# Fitting a minibinder to a response regulatory domain

The target is a response regulatory domain-containing protein from the Terrabacteria group, possibly just one domain of it: MSPDAAPATVLVFSQRAEVRAAVRTALGRSPAPDVGPLTYVECATGDEVVAAVDRGGIDLCLLDGEAQPTGGMGIARQLKYEIADCPALVVLIARQADRWLAHWSLADGTLAYPVDPLVAADVVAGLLRERLAQRPAVRR

The starting design is a 66-residue minibinder: GRRSIRIISVERLPDGRAKITFNDGSYVILDKEDAKYFLKPREEDKEYAERKFEAAYRAMREARRR

Backbone model:
């Protein structure tokens, strides 16, 4: 169907399963004809996020900025500092007025609640394309 | 208690952006659209932002593994 498709692994973080499910539903198997299929890695805690990123193989993280007890904004900033080949980072925000903190977090993109499938697909596919363009040929 | 994160200044930049400086020396640069929420903030909005930043800063510290 799409011989030039680029598989990717997307980490989805929130302690709330309904948030993780909404993200997976919005992005689906392929957010764009040239991106996917996506493999999802779900994390419910900050410790799980750090461990999963440390193992490698994550192309993009969607981090719930409203997650409790540990929110995605600070996690994003720390990953950018600690991880040399850091995944693309997207933070979810509850309000437009919280965009300043998403900028502080050094995230590469932002999505607002409720997650709009068209916006999510555009942001995620765009970031994944950028990551692919910066790397040697990707093994599948 | 613990020292709380507090906003010590909000400076309007010449190009319409704004700079928030916190008591720990950290800062954030706001684009024009975000700047308007901080140039004449209600006290409750200021307190909300301080709590959000403190929580994010704590999460950043907790995520350190090296």
């Amino acid at each position: 169907m799409s011989p030039d498709a680029a598989p990717a692994t997307v980490l989805v973080f929130s302690q709330r399963a309904e948030v993780r499910a909404a993200v997976r539903t919005a992005l689906g198997r392929s957010p764009a004809p040239d991106v996917g299929p996506l493999t999802y890695v779900e994390c419910a805690t900050g410790d799980e996020v750090v461990a999963a990123v440390d193992r490698g193989g994550i192309d993009l993280c969607l981090l719930d900025g409203e997650a409790q007890p540990t929110g995605g904004m600070g996690i994003a900033r720390q990953l950018k500092y600690e991880i040399a080949d850091c995944p693309a980072l997207v933070v979810l925000i509850a309000r437009q007025a919280d965009r300043w903190l998403a900028h502080w977090s050094l995230a590469d993109g932002t999505l607002a609640y409720p997650v709009d499938p068209l916006v999510a697909a555009d942001v995620v596919a765009g970031l994944l394309r950028e990551r692919l363009a910066q790397r040697p040929a990707v093994r599948r | 208690g613990r020292r709380s994160i507090r906003i010590i200044s909000v400076e309007r930049l010449p190009d319409g952006r704004a700079k928030i400086t916190f008591n720990d020396g950290s800062y954030v640069i706001l684009d024009k659209e975000d700047a308007k929420y901080f140039l004449k903030p209600r006290e409750e909005d200021k307190e909300y932002a301080e709590r959000k930043f403190e929580a994010a800063y704590r999460a950043m510290r907790e995520a350190r593994r090296r």

The site is mostly helical. Target Trp100, Leu101 and Trp104 form a hydrophobic patch, with charged Glu66, Asp98 and Arg99 nearby. The binder meets this patch with two strands and two helices, and its second helix continues past target Gly74 and Gln78.

All structures and binding effects here are computed predictions, not measurements. Each mutant is compared with the working design, the best binder so far.

## 1. Pro41Ala

Binder Pro41, in the first helix, has no steady target contact. Putting alanine here yields a binder predicted to hold more tightly, and it becomes the working design.

Ala41 only grazes target Trp100, but other contacts shift: binder Tyr37 meets Trp100 and binder Lys52 pairs with target Asp98, while the third strand loses its tryptophan contacts. Removing proline may let the helix settle differently.

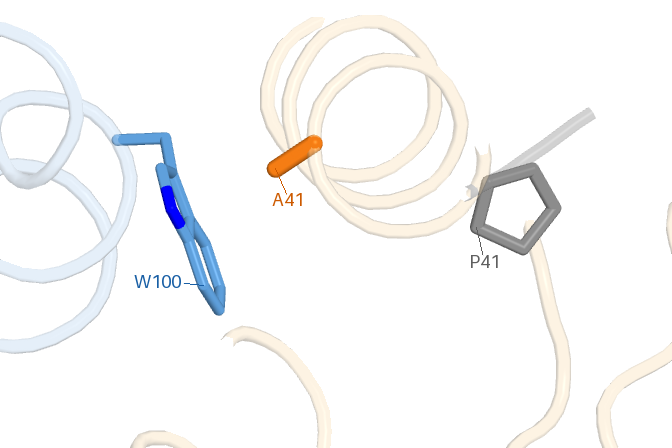
Pro41Ala near target Trp100, with the old binder overlaid on the new pose, the old side chain gray, the new one orange and the target blue. Dashes in these pictures mark polar contacts in a single prediction; the discussion ignores those that don't recur across predictions.

## 2. Asp34Phe + Tyr37Val + Phe53Trp + Ala56Gln

In the binder's first helix, Asp34 contacts target His103 and Trp104, and Tyr37 touches Trp100. In its second, Phe53 and Ala56 lie on the hydrophobic patch. With these mutations, the binder is expected to bind less avidly.

Phe34, Val37 and Trp53 all reach the patch, and Gln56 hydrogen bonds to the target backbone. However, the hydrogen bond to His103 and the salt bridge to target Asp98 disappear. No single mutation can be blamed.

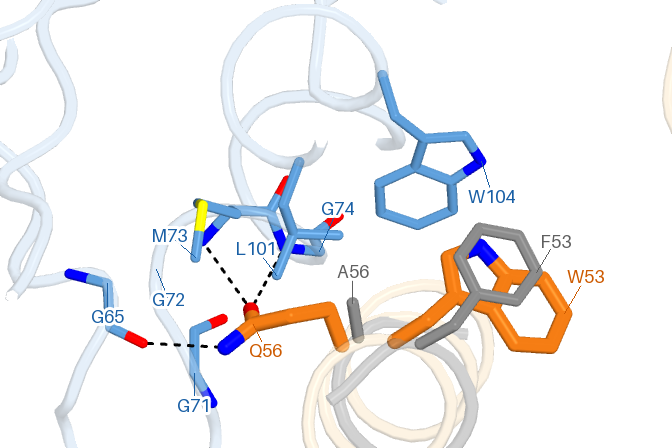
Ala56Gln and Phe53Trp among target Gly65, Met73, Gly74, Leu101 and Trp104.

## 3. Arg64Leu

Arg64, in the binder's tail, rests against target Gln78. The leucine mutant's predicted affinity is far lower than the working design's.

Leu64 touches target Tyr81 instead, while binder Asp34 and Ala56 lose target Trp104. These distant losses suggest that the change disturbs how the whole binder sits.

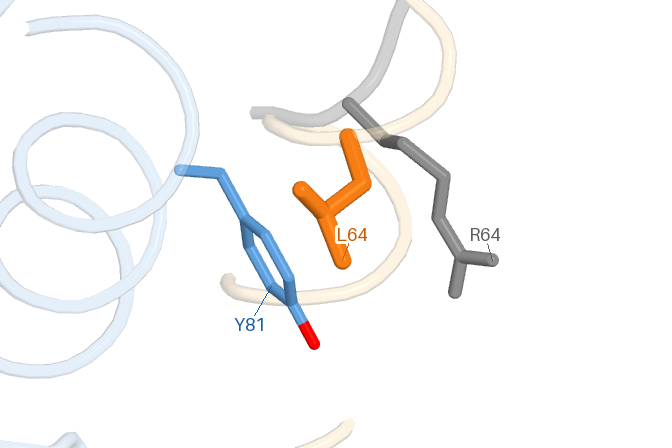
Arg64Leu beside target Tyr81, with the old binder overlaid on the new pose.

## 4. Ala41Ile + Phe53Trp + Ala59Arg + Arg65Leu

Binder Ala41 and Arg65 brush target Trp100 and Asp47, respectively. Binder Phe53 covers the patch, and Ala59 sits against target Thr70. Together, the mutations yield a much looser binder in the prediction.

Arg59 gains a salt bridge to target Asp47 and hydrogen bonds to target Gly46 and Gln78, but binder Met60 loses target Gly74 and Gln78. Ile41 and Trp53 touch the patch, while Leu65 has no steady partner. Arginine may be displacing Met60, though its effect is not isolated.

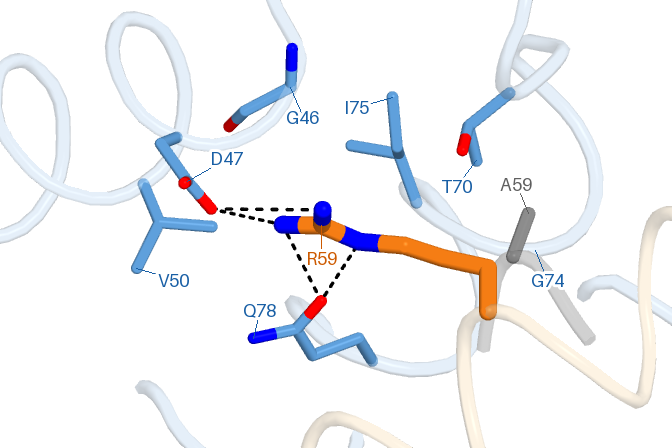
Ala59Arg with target Gly46, Asp47, Thr70, Gly74, Ile75 and Gln78.

## 5. Tyr48His

Tyr48, in the binder's second helix, leans on target Arg95 and hydrogen bonds to Asp98. With histidine, the binder is predicted to bind about as before, so the working design stays.

His48 hydrogen bonds to both target residues. A smaller polar ring seems able to do much the same job.

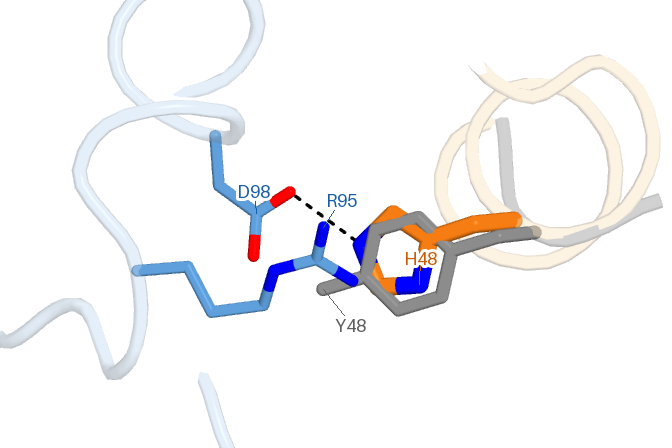
Tyr48His beside target Arg95 and Asp98.

## 6. Tyr57Arg

Tyr57, further along that helix, makes only glancing contact with target Trp104. Computed affinity is far lower for the arginine mutant.

Arg57 finds no steady partner, and binder Ala56 loses Trp104, although binder Arg65 gains contacts. This hardly explains so large a drop; perhaps tyrosine supports the binder's own fold.

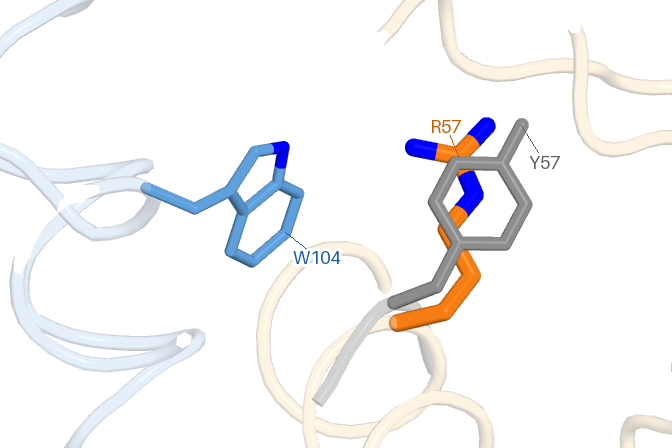
Tyr57Arg near target Trp104.

## 7. Asp34Pro + Met60Gln + Arg64Ala + Arg66Tyr

Binder Asp34 hydrogen bonds to target His103, and binder Met60 lies among target Gly74, Arg77, Gln78 and Trp104. In the binder's tail, Arg64 touches target Gln78 and Arg66 is free. This combination yields a binder modelled as looser.

Gln60 keeps methionine's neighbours and adds a hydrogen bond to Gln78, which Ala64 still touches. Tyr66 stays free. The His103 hydrogen bond and Asp98 salt bridge are lost. Proline may strain the first helix, but the four effects cannot be separated.

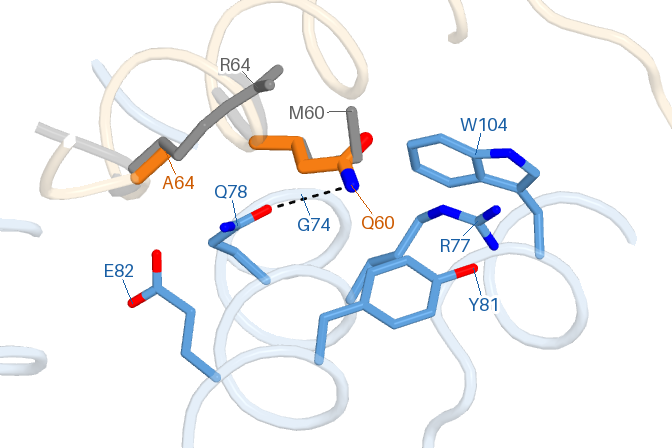
Met60Gln and Arg64Ala with target Gly74, Arg77, Gln78 and Trp104.

## 8. Asp31Ser + Lys46Arg + Ala55Tyr + Ala56Gln

Binder loop residue Asp31 skims target His103. In the second helix, Lys46 and Ala55 have no steady contacts, while Ala56 touches target Leu101 and Trp104. With all four changed, the binder is expected to bind more avidly, and it becomes the working design.

Tyr55 hydrogen bonds to the backbone of target Ala67 and Pro69, and Gln56 to that of target Gly65, Met73 and Gly74. Ser31 and Arg46 make no lasting contact. Glycine-rich stretches leave backbone accessible to polar side chains, so Tyr55 and Gln56 are plausible contributors. Neither is isolated, and Gln56 made the same bonds in mutant 2 without a net gain.

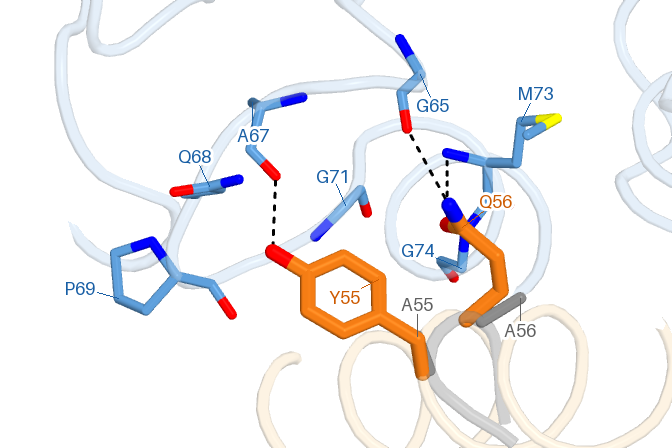
Ala56Gln and Ala55Tyr against target Gly65, Ala67, Pro69, Gly71, Met73 and Gly74.

## 9. Phe38Lys

Phe38, in the binder's first helix, presses against target Trp100. Predicted affinity with lysine falls far below that of the working design.

The mutant cannot be placed reliably on the target, so its contacts are unknown. A charge probably fits poorly where an aromatic ring covered tryptophan.

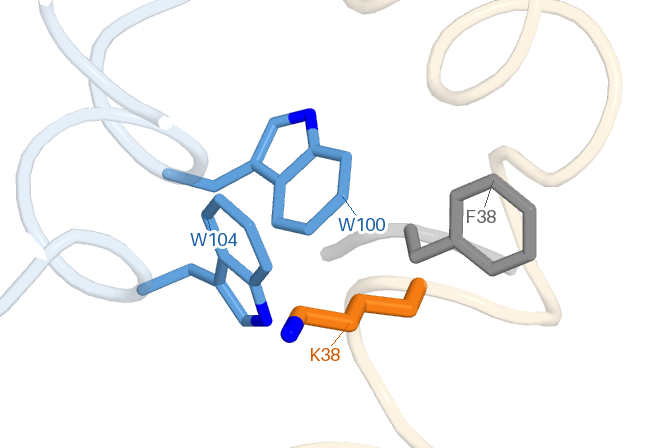
Phe38Lys overlaid on the earlier pose, near target Trp100 and Trp104.

## 10. Phe38His + Tyr48Phe + Tyr57Asn + Met60Glu

Binder Phe38 touches target Trp100, and binder Tyr48 meets target Arg95 and Asp98. Binder Tyr57 grazes target Trp104, which binder Met60 also contacts. These substitutions yield a far looser predicted binder.

No trustworthy pose emerges. Three largely hydrophobic side chains become polar or charged at once, which could undermine both interface and fold, though individual blame is unclear.

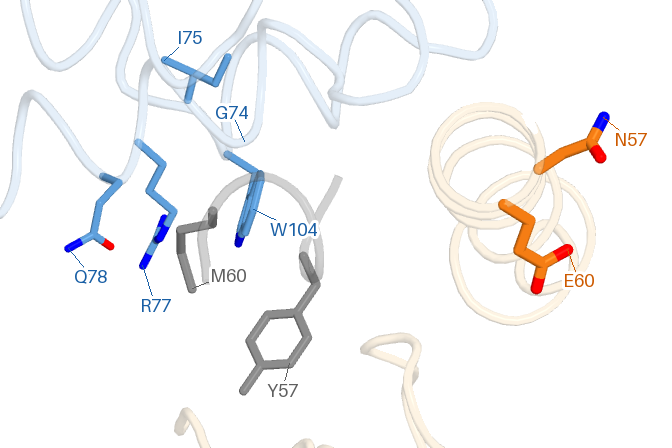
Met60Glu and Tyr57Asn overlaid on the earlier pose, with target Gly74, Arg77, Gln78 and Trp104.

## 11. Asp34Glu

Binder Asp34 now touches target Trp100 and Trp104 and hydrogen bonds to His103. With glutamate, modelled binding is about the same, and the mutation is not kept.

The longer Glu34 forms a salt bridge with target Arg77 but gives up the His103 bond, and binder Phe53 loses target Leu101. Gains and losses appear to cancel.

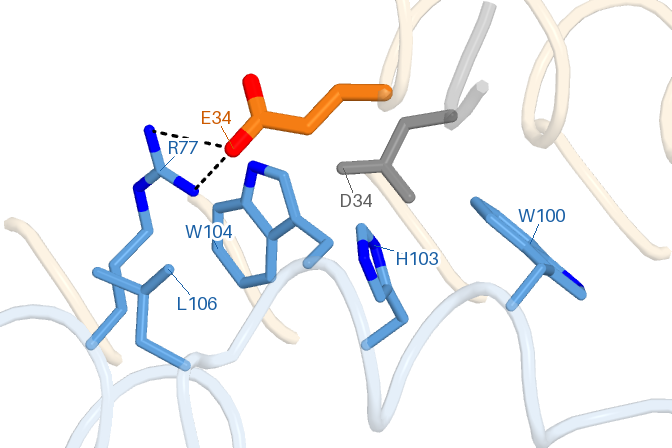
Asp34Glu among target Arg77, Trp100, His103 and Trp104.

## 12. Glu33Asp + Tyr48Phe + Arg64Glu + Arg65His

Binder Glu33 brushes target His103, and binder Tyr48 hydrogen bonds to target Asp98. In the tail, Arg64 meets target Gln78, and Arg65 meets target Val50 and Glu82. This mutant's computed affinity is much lower.

Its pose is too uncertain to read. Losing the tyrosine hydroxyl could matter, as could stripping positive charge from a tail near acidic target residues.

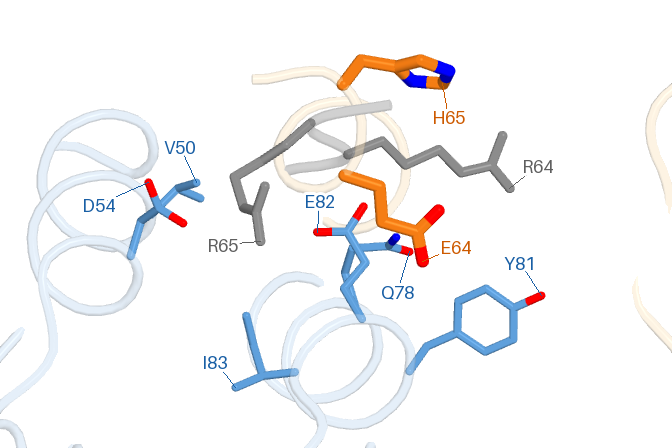
Arg65His and Arg64Glu overlaid on the earlier pose, with target Val50, Asp54, Gln78 and Glu82.

## 13. Gln56Asp

Binder Gln56 hydrogen bonds to the backbone of target Gly65, Met73 and Gly74. Aspartate here yields a binder predicted to hold more loosely.

Asp56 touches only Met73, with none of those bonds, and binder Lys52 trades target Asp98 for the Gly65 backbone. Aspartate is shorter and lacks glutamine's hydrogen bond donor, which likely explains the loss.

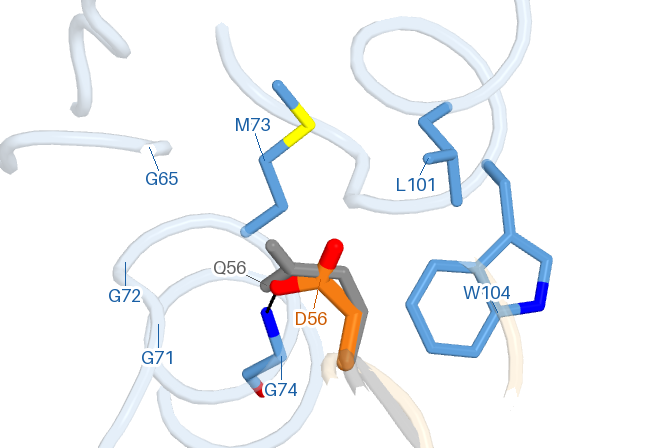
Gln56Asp with target Gly65, Gly71, Met73, Gly74 and Leu101.

## 14. Ala49Thr

Ala49, in the binder's second helix, currently has no steady target contact. With threonine, the binder is expected to bind more avidly, and this becomes the working design.

Thr49 meets target Trp100, as do binder Ile7, Ile20 and Phe22. Some contacts go, including binder Tyr37's with Trp100 and binder Tyr48's hydrogen bond to target Asp98. The modest extra bulk may complete a snugger pocket for the tryptophan.

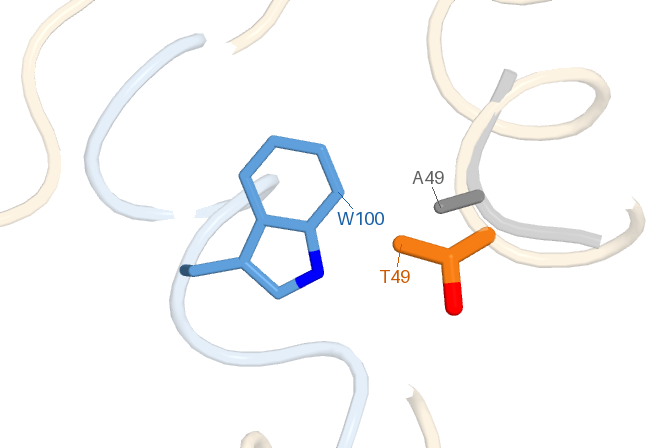
Ala49Thr beside target Trp100.

## 15. Ala59Gly

Binder Ala59 tucks against target Thr70 and Gly71. Predicted affinity is lower for the glycine mutant.

Gly59 retains only a faint contact with Thr70. The missing methyl group probably costs both packing and helix stability.

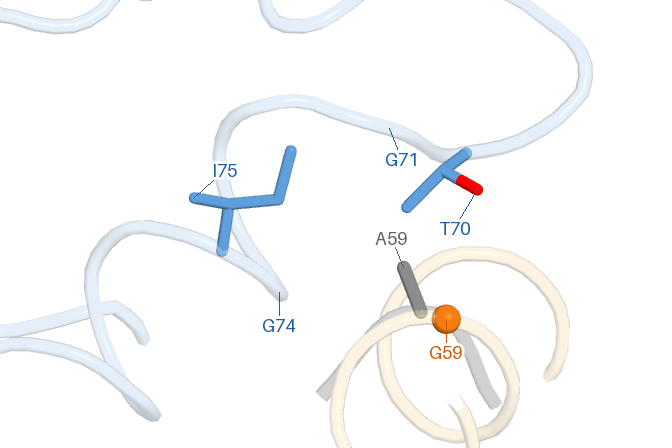
Ala59Gly near target Thr70, Gly71, Gly74 and Ile75.

## 16. Gln56Lys

Besides its backbone bonds, binder Gln56 nestles against target Gly71, Met73, Leu101 and Trp104. Lysine yields a binder modelled as far looser.

There is no dependable pose to inspect. Lysine probably brings charge into an enclosed spot, and it cannot both donate and accept hydrogen bonds as an amide does.

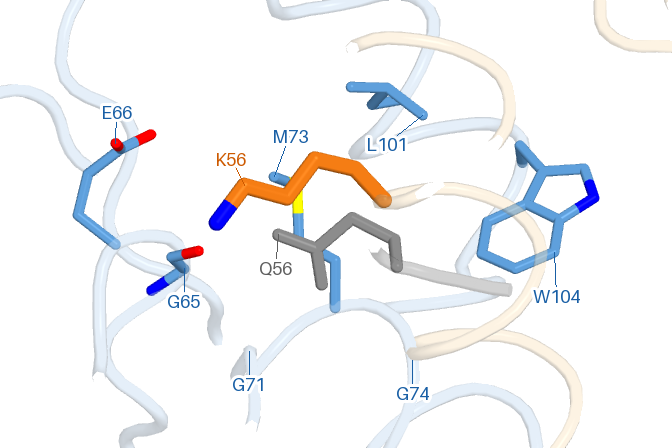
Gln56Lys overlaid on the earlier pose, with target Gly65, Glu66, Met73, Gly74 and Trp104.

## What this target wants

The best design is mutant 14: GRRSIRIISVERLPDGRAKITFNDGSYVILSKEDAKYFLKAREEDREYTERKFEYQYRAMREARRR

It carries Asp31Ser + Pro41Ala + Lys46Arg + Ala49Thr + Ala55Tyr + Ala56Gln. It is predicted to bind far better than the start, with a confidently modelled interface.

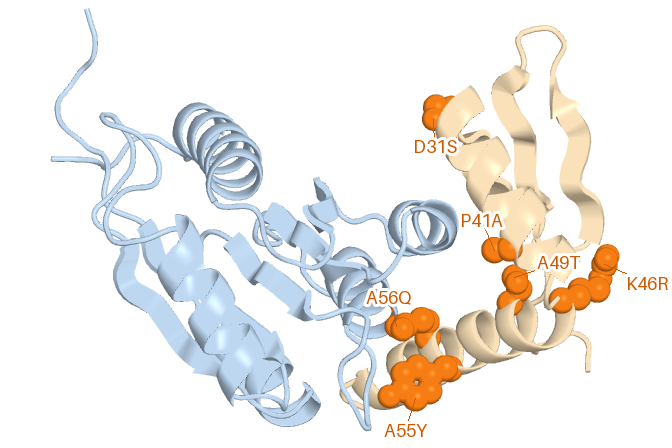
The final complex, with the target pale blue, the binder pale orange and side chains that differ from the start as orange spheres.

The predictions favor a largely hydrophobic pocket for target Trp100, built from binder Ile7, Ile20, Phe22, Leu30, Phe38, Thr49 and Phe53. Binder Phe22, Val28, Phe53 and Met60 cover target Trp104.

Along the target's glycine-rich stretch, they favor neutral side chains that hydrogen bond to backbone: binder Tyr55 and especially Gln56, where both charged replacements do worse. Alanine suits the close approach at binder position 59.

The polar rim looks more forgiving. Binder Lys52 pairs with target Glu66 and Asp98, while earlier designs tolerate glutamate at position 34 and histidine at 48.

On the binder, the predictions argue against proline at 41, glycine at 59, positive charges in place of Phe38 or Tyr57, and leucine in place of Arg64. They also favor judging the interface as a whole, since a new salt bridge or hydrogen bond can come with losses elsewhere.